# Antibody design against a Fis family transcriptional regulator

The target was a Fis family transcriptional regulator from Gammaproteobacteria.

Target sequence: MKKSDKKIEKTLREALTAVCDEALGTIKGFVWLTHLVNFDVFPQSLKIVCVFETDDEQKQALDAQQDVFLYDHIQAKLSAVNIKIKNIRSHVFFDSEETCQRLHGGKWEERFKRLSTLH

Starting antibody Fv: VH: EVQLVQSGAEVKKPGESLKISCKGSGYTFTTQVRGWVRQMPGEGLEWLGIIITSSGKAKYSPSFQGQVTISVDKSINTAYLHWSSLKASDTAMYFCARINLYVSFGDDDGFYFDPWGQGTLVTVSS VL: EIQMTQSPSTLSASVGDRVTITCRASQSNDIFLAWYQQKPGKAPKLLIYKVSKRQSGVPSRFSASGSGTEFTLTISGLQPDDFATYYCQQRKIRRPAFGQGTKVEIK

Predicted structure:
């Protein structure tokens, strides 16, 4: 990984940790988030995956439009560190521990590999 | 670098109140979730609860619900563990730790339960 | 809810020995399992995260592996500094689950 990529990675981790902390206090069922990125195609390749504990909690959060909270806070934190995302909604994805357990036996590295492939 | 510094050891009597502290310093954005862990003499680690410092919302282990209060003073990046009335069975070592909620697949990954405070020994005896 | 069970509870070994500690989880996890070292009167110290990744400054004699519900920590060539209690832990944000610990003692 290039030195400039490591700096961007650190910046992403710091900004998105702040979103994660706020979401944990606000969104029932939210448990963690991560990013997936190919630095050769940055920021277009950036994917942010927001993970809920259960399928029901994910559904309830989306039905209550709490995805808007995540879009807005992610956009704000990335903008604050000069990472411009044209359409934030195309970069944010939702998932659950239950779905990963059911489809991939709880193996998140395997699931994220498929998510990166599917776009 | 993130550090968690806990308040000093306490010797108390049953029925007294006590509030111990866990102050974060250095890299404050990554210390938003604090957890408390109890270790009884000669025993393993027991999770007590967490606090999300940004909202002040606490969540407790069912075993400790109603026995302690977890709170935060956001302005000084300090979390607290509070007993209104101590019991002899509260004698233990108490650790705080940062709970890292973010998972990175890059080279310099975030940490899960890291750092830990140095611990606060609480002794309650008549 | 995730339950973590460690074995053995206590292990006696000599300097230079290879020791293996096992942790069993009630549910599979491949990125949230961690190992900690604790010495008497001290805070736990993170050794391993994401099942097998060594934390910065951890000697290469520590290794870990596992998948599904079974995970191991191995110390190859035990040193005097390694006599401590070791805990596995699965991160569950609402309810962290620790194993009960394995004490590694000098023989």
């Amino acid at each position: 990984m290039k030195k400039s990529d490591k700096k961007i990675e650190k910046t992403l981790r710091e900004a998105l940790t702040a979103v994660c902390d706020e979401a944990l206090g606000t969104i029932k069922g939210f448990v963690w988030l991560t990013h997936l990125v190919n630095f050769d195609v940055f920021p277009q390749s950036l994917k942010i995956v927001c993970v809920f504990e259960t399928d029901d909690e994910q559904k309830q959060a989306l039905d209550a439009q709490q995805d808007v909270f995540l879009y807005d806070h992610i956009q704000a934190k990335l903008s604050a560190v000069n990472i411009k995302i044209k359409n934030i909604r195309s970069h944010v994805f939702f998932d659950s521990e239950e779905t990963c357990q059911r489809l991939h036996g709880g193996k998140w590295e395997e699931r994220f590999k498929r998510l990166s492939t599917l776009h | 670098e993130v550090q968690l510094v806990q308040s000093g050891a306490e010797v108390k009597k049953p029925g007294e109140s006590l509030k111990i502290s866990c102050k974060g310093s250095g890299y404050t954005f990554t210390t938003q979730v604090r957890g408390w862990v109890r270790q009884m003499p000669g025993e393993g680690l027991e999770w007590l609860g967490i606090i999300i410092t940004s909202s002040g919302k606490a969540k407790y282990s069912p075993s400790f619900q109603g026995q302690v209060t977890i709170s935060v003073d956001k302005s000084i990046n300090t979390a607290y563990l509070h007993w209104s009335s101590l019991k002899a069975s509260d004698t233990a070592m108490y650790f705080c730790a940062r709970i890292n909620l973010y998972v990175s697949f890059g080279d310099d990954d975030g940490f899960y339960f890291d750092p830990w405070g140095q611990g606060t020994l609480v002794t309650v005896s008549s | 809810e995730i339950q973590m069970t460690q074995s053995p509870s206590t292990l006696s070994a000599s300097v230079g020995d290879r020791v293996t500690i096992t942790c069993r989880a009630s549910q599979s996890n491949d990125i949230f399992l961690a190992w900690y070292q604790q010495k008497p009167g001290k805070a736990p110290k993170l050794l391993i995260y994401k099942v097998s990744k060594r934390q910065s400054g951890v000697p290469s004699r520590f290794s870990a592996s596992g998948s599904g519900t079974e995970f191991t920590l191995t110390i190859s060539g035990l040193q005097p500094d390694d006599f401590a209690t070791y805990y596995c832990q699965q991160r569950k944000i609402r309810r962290p689950a620790f194993g009960q610990g394995t004490k590694v003692e000098i023989k």

All structures and binding outcomes here were predicted by computation, and none was measured in an assay.

## The light-chain loops

The first mutant, L:F32L, ranked worse than the starting design. (H: and L: mark the antibody's heavy and light chains, each numbered sequentially.) In CDR-L1, L:Phe32 had rested against target Trp32, whereas leucine gave no reliable pose. Aromatic rings pack well together, so the phenyl ring may have helped seat this loop.

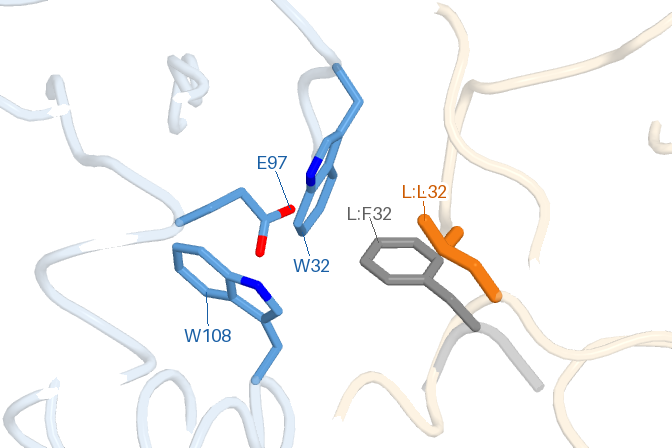
L:F32L near target Trp32, Glu97 and Trp108, with the old side chain in gray, the new one in orange and target residues in blue. Dashes in these pictures mark polar contacts in a single prediction; the text follows the consensus of the predictions, so the two can differ.

With L:K92R in CDR-L3, the ranking was essentially unchanged. L:Lys92 had formed a salt bridge with target Glu53, which arginine only grazed despite carrying the same charge. A new contact between H:Asp109 and target Arg13 may have compensated. Lysine stayed.

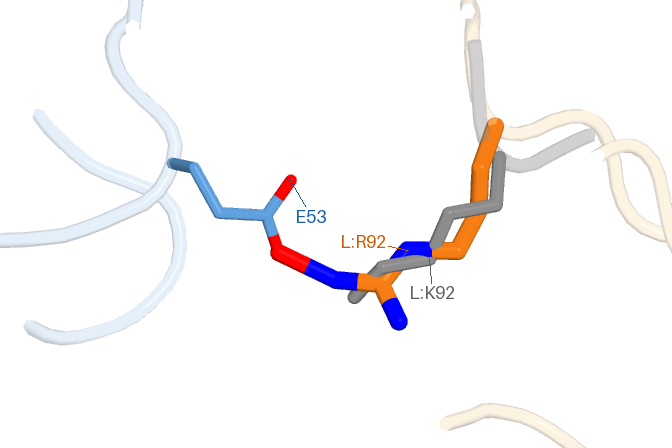
L:K92R beside target Glu53.

L:F32V brought a predicted loss. Like leucine, valine left the complex without a dependable pose. It is hydrophobic but short, and probably could not replace the ring against target Trp32.

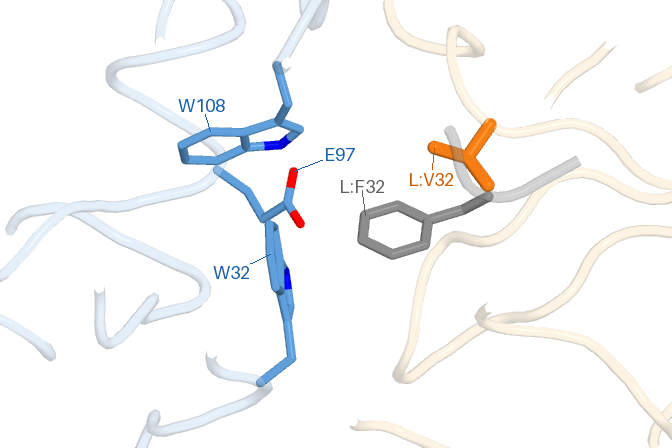
L:F32V with target Trp32, Glu97 and Trp108.

## CDR-H1 and CDR-H3

H:F29S made no appreciable difference to the ranking and was not kept. Neither phenylalanine nor serine at this CDR-H1 position touched the target consistently, which may be why so drastic a change in size mattered little.

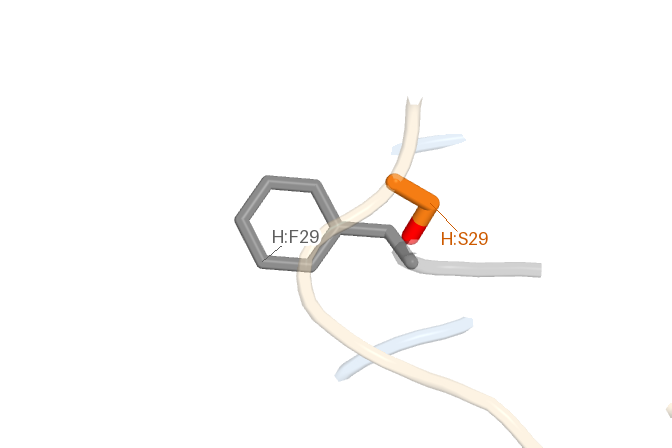
H:F29S, with no target residue close enough to draw.

The H:G106Y mutant was expected to be a stronger binder and became the working design. H:Gly106 in CDR-H3 had only brushed target Met1 and Glu9. Tyrosine lay against target Glu9, His35, Leu36, Val37 and Phe39, and hydrogen-bonded to the Val37 backbone. It seemed to fill unused surface while adding a polar anchor, outweighing a lost salt bridge between L:Arg94 and target Glu57.

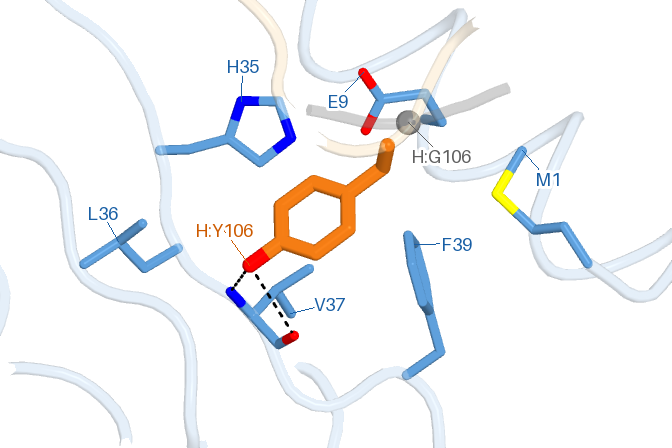
H:G106Y among target Glu9, His35, Leu36, Val37 and Phe39.

A large predicted loss followed H:Y102K. H:Tyr102, also in CDR-H3, had bridged a target helix (Arg13, Leu16, Thr17) and strand (Leu33, Thr34, His35), hydrogen-bonding to both the side chain and backbone of His35. With lysine, no trustworthy pose emerged. A flexible, charged chain was probably a poor substitute for a broad ring, especially beside the positive target Arg13.

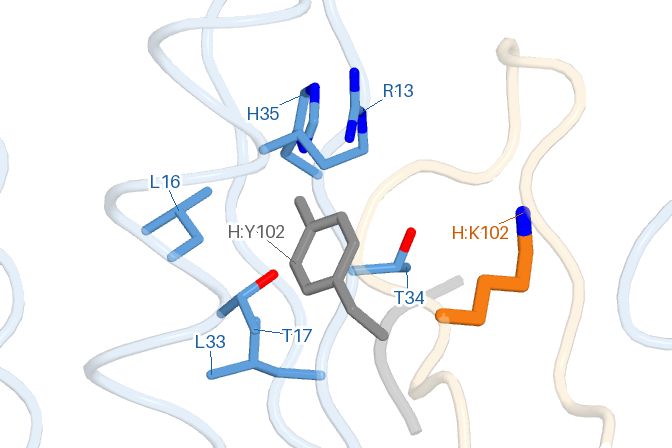
H:Y102K with target Arg13, Leu16, Thr17 and His35.

H:Y106W ranked below the working design. Of the tyrosine's partners, tryptophan touched only target Val37, and the backbone hydrogen bond disappeared. Neighboring H:Phe105 shifted from target Thr34 to Leu36, while H:Ile52 reached target Asp21. The bulkier indole, which lacks a hydroxyl, apparently could not settle where tyrosine had.

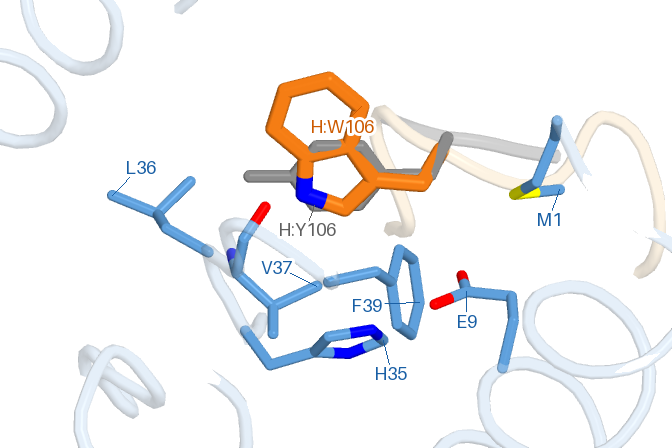
H:Y106W near target Glu9, His35, Val37 and Phe39.

## CDR-L1, CDR-H2 and CDR-L3

Tried again with H:Tyr106 in place, L:F32L ranked about level with the working design. Leucine made no lasting contact, so the packing against target Trp32 was lost at little apparent cost. Perhaps the added heavy-chain anchor had made that ring less important, a reminder that a swap's effect can depend on its background. Phenylalanine was retained.

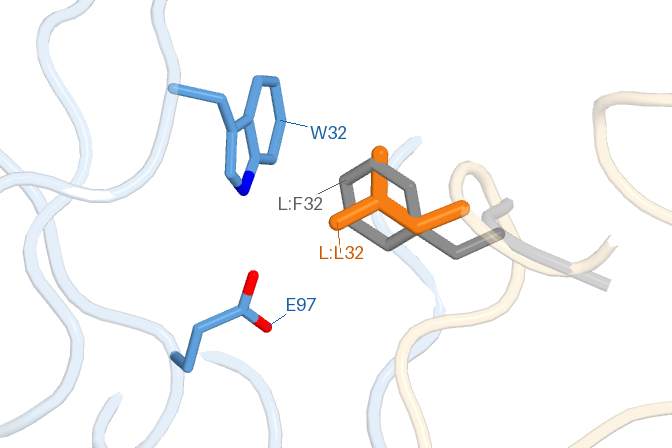
L:F32L near target Trp32 and Glu97.

H:T53P produced a predicted gain and joined the working design. Neither residue at this CDR-H2 position held a contact with the target. Farther away, L:Arg95 gained a salt bridge to target Glu53, while L:Asp30 came close to the similarly charged target Glu109. Proline restricts the backbone and may have favored a useful loop shape, but the contacts offered no direct explanation.

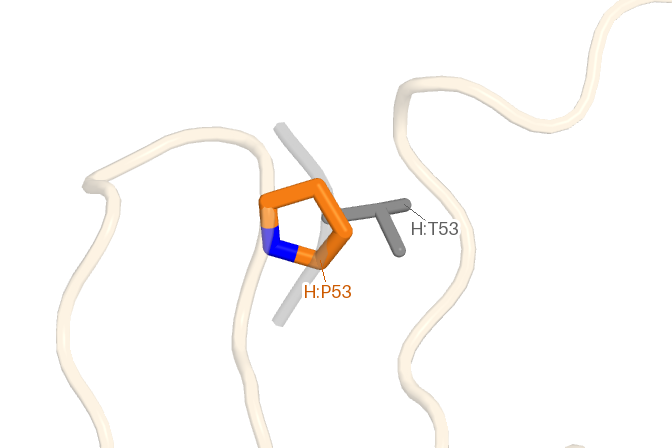
H:T53P, with no target residue near enough to show.

The L:I93T mutant was expected to bind more weakly. In CDR-L3, L:Ile93 had nestled against target Leu24 and Val31, whereas threonine touched target Glu53 instead. L:Asp30 also lost its backbone hydrogen bond to target Gly106. The smaller, more polar side chain probably suited that hydrophobic patch less well.

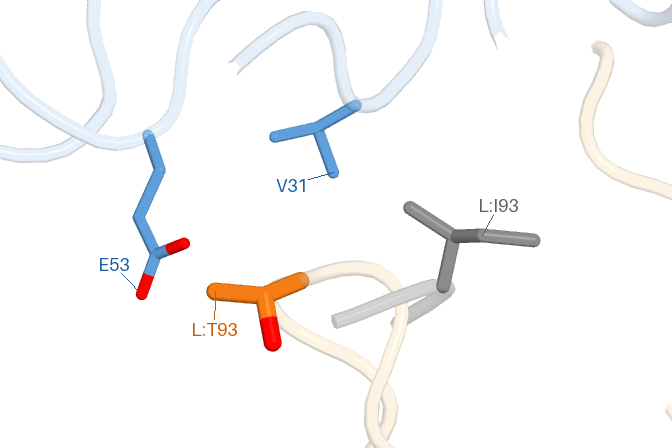
L:I93T near target Val31 and Glu53, with the old binder laid onto the new pose.

## CDR-H3 along the target's helix and strand

H:Y102Q ranked far worse. Glutamine kept contact with target Arg13 but gave up Leu16, Thr17, Leu33, Thr34 and the hydrogen bond to His35. The disruption spread: H:Val103 lost its backbone pairing with target Leu33, H:Tyr106 left target Phe39, and L:Asn29 lost a hydrogen bond to target Glu97. Since glutamine is neutral, lysine's charge was unlikely to be the whole problem at this position; the missing ring seemed to matter.

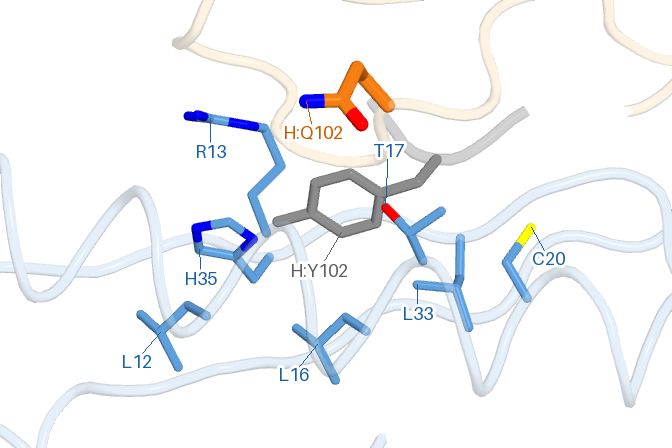
H:Y102Q among target Arg13, Leu16, Thr17, Leu33 and His35.

Neither a clear gain nor a clear loss was predicted for H:F105L. H:Phe105 had touched target Thr34, Glu109 and Phe112, while leucine kept just Phe112. H:Ile52 picked up target Asp21, and L:Asp30 moved away from the like charge of target Glu109. These changes may have balanced out, or hydrophobic contact with Phe112 may have sufficed. The working design kept phenylalanine.

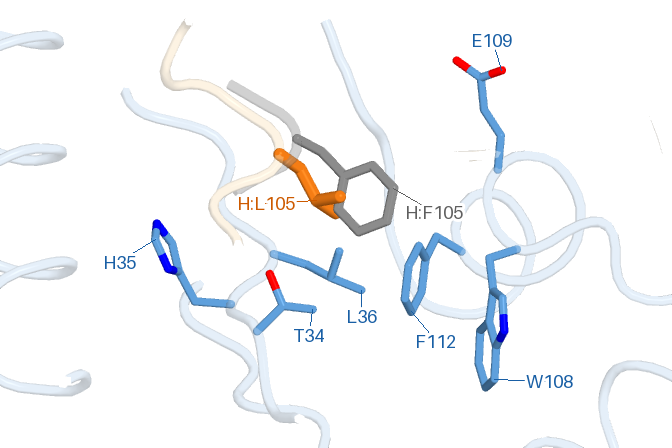
H:F105L beside target Thr34, Glu109 and Phe112.

## CDR-H2 and CDR-H3

H:K57D gave a large predicted gain and was carried forward. In CDR-H2, H:Lys57 had hydrogen-bonded to the backbone of target Gly25, yet aspartate made no persistent contact. Elsewhere, H:Leu101 gained target Val31, L:Ile93 reached target Glu53, and L:Lys92 replaced L:Arg95 in the salt bridge to Glu53. Releasing the lysine's bond may have let the antibody settle differently, although the contacts did not readily explain the size of the effect.

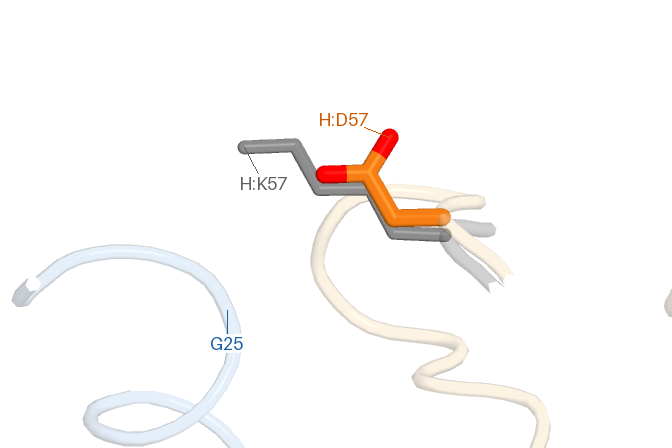
H:K57D near target Gly25.

The H:S104T mutant was expected to be a much weaker binder. Threonine preserved serine's hydrogen bond to target Glu9, and H:Tyr102 gained contact with target Thr34. However, H:Leu101 lost its packing on target Val31 and Trp32 and its backbone hydrogen bond with Leu33. Threonine's extra methyl group branches next to the backbone and may have distorted CDR-H3, disturbing contacts away from the swap itself.

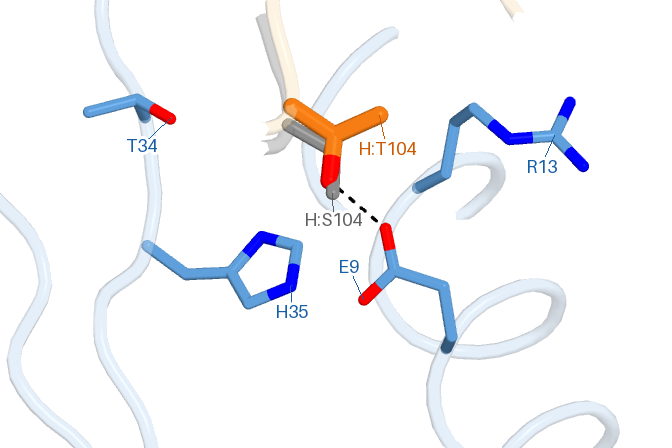
H:S104T with target Glu9, Arg13, Thr34 and His35.

H:Y102H also ranked far below the working design. Histidine packed against target Arg13, Leu16, Thr17, Cys20 and Leu33, and hydrogen-bonded to Thr17, His35 and the backbones of Arg13 and Thr17. Around it, however, H:Leu101 lost target Val31, H:Phe105 lost target Glu109, and H:Phe111 lost target Arg13, although L:Ile31 gained target Glu109. Plentiful local contacts were not enough. Together with lysine and glutamine, this suggested that the loop needed tyrosine's larger, less polar ring to sit properly.

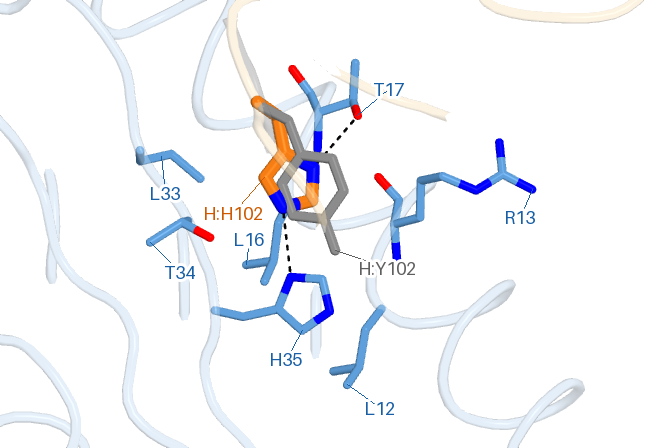
H:Y102H among target Arg13, Leu16, Thr17, Leu33 and His35.

## What the target wanted from a binder

The best design carried H:T53P/K57D/G106Y. It ranked far better than the start, and its interface was predicted with confidence.

Final sequence: VH: EVQLVQSGAEVKKPGESLKISCKGSGYTFTTQVRGWVRQMPGEGLEWLGIIIPSSGDAKYSPSFQGQVTISVDKSINTAYLHWSSLKASDTAMYFCARINLYVSFYDDDGFYFDPWGQGTLVTVSS VL: EIQMTQSPSTLSASVGDRVTITCRASQSNDIFLAWYQQKPGKAPKLLIYKVSKRQSGVPSRFSASGSGTEFTLTISGLQPDDFATYYCQQRKIRRPAFGQGTKVEIK

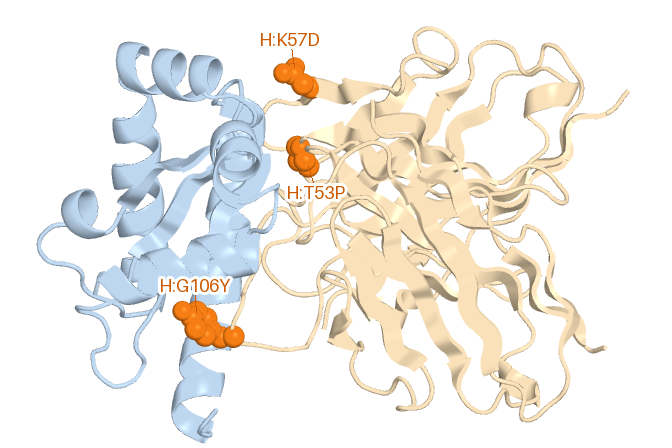
The whole final complex, with the target in pale blue, the binder in pale orange and side chains that differ from the start as orange spheres.

The predictions favored an interface built around CDR-H3. H:Leu101 and H:Val103 paired their backbones with target Leu33 and set hydrophobic side chains against target Trp32. Tyrosine was preferred at H:102, between target Arg13 and His35, and at H:106, where it covered target His35, Leu36, Val37 and Phe39 and bonded to the Val37 backbone. H:104 favored a small, unbranched serine for the hydrogen bond to target Glu9, while H:105 accepted either phenylalanine or leucine against target Phe112.

Around that core, the predictions favored hydrophobic isoleucine at L:93, near target Val31. Phenylalanine at L:32 was the safer partner for target Trp32, though leucine was tolerated once H:Tyr106 was present. Salt bridges joined L:Lys92 to target Glu53, and H:Asp107 and H:Asp109 to target Arg13. In CDR-H2, H:Pro53 and H:Asp57 were preferred even without steady contacts of their own.

The predictions argued against lysine, glutamine or histidine at H:102, threonine at H:104 or L:93, and tryptophan at H:106. Above all, they favored side chains that left the rest of CDR-H3 seated along the target's strand.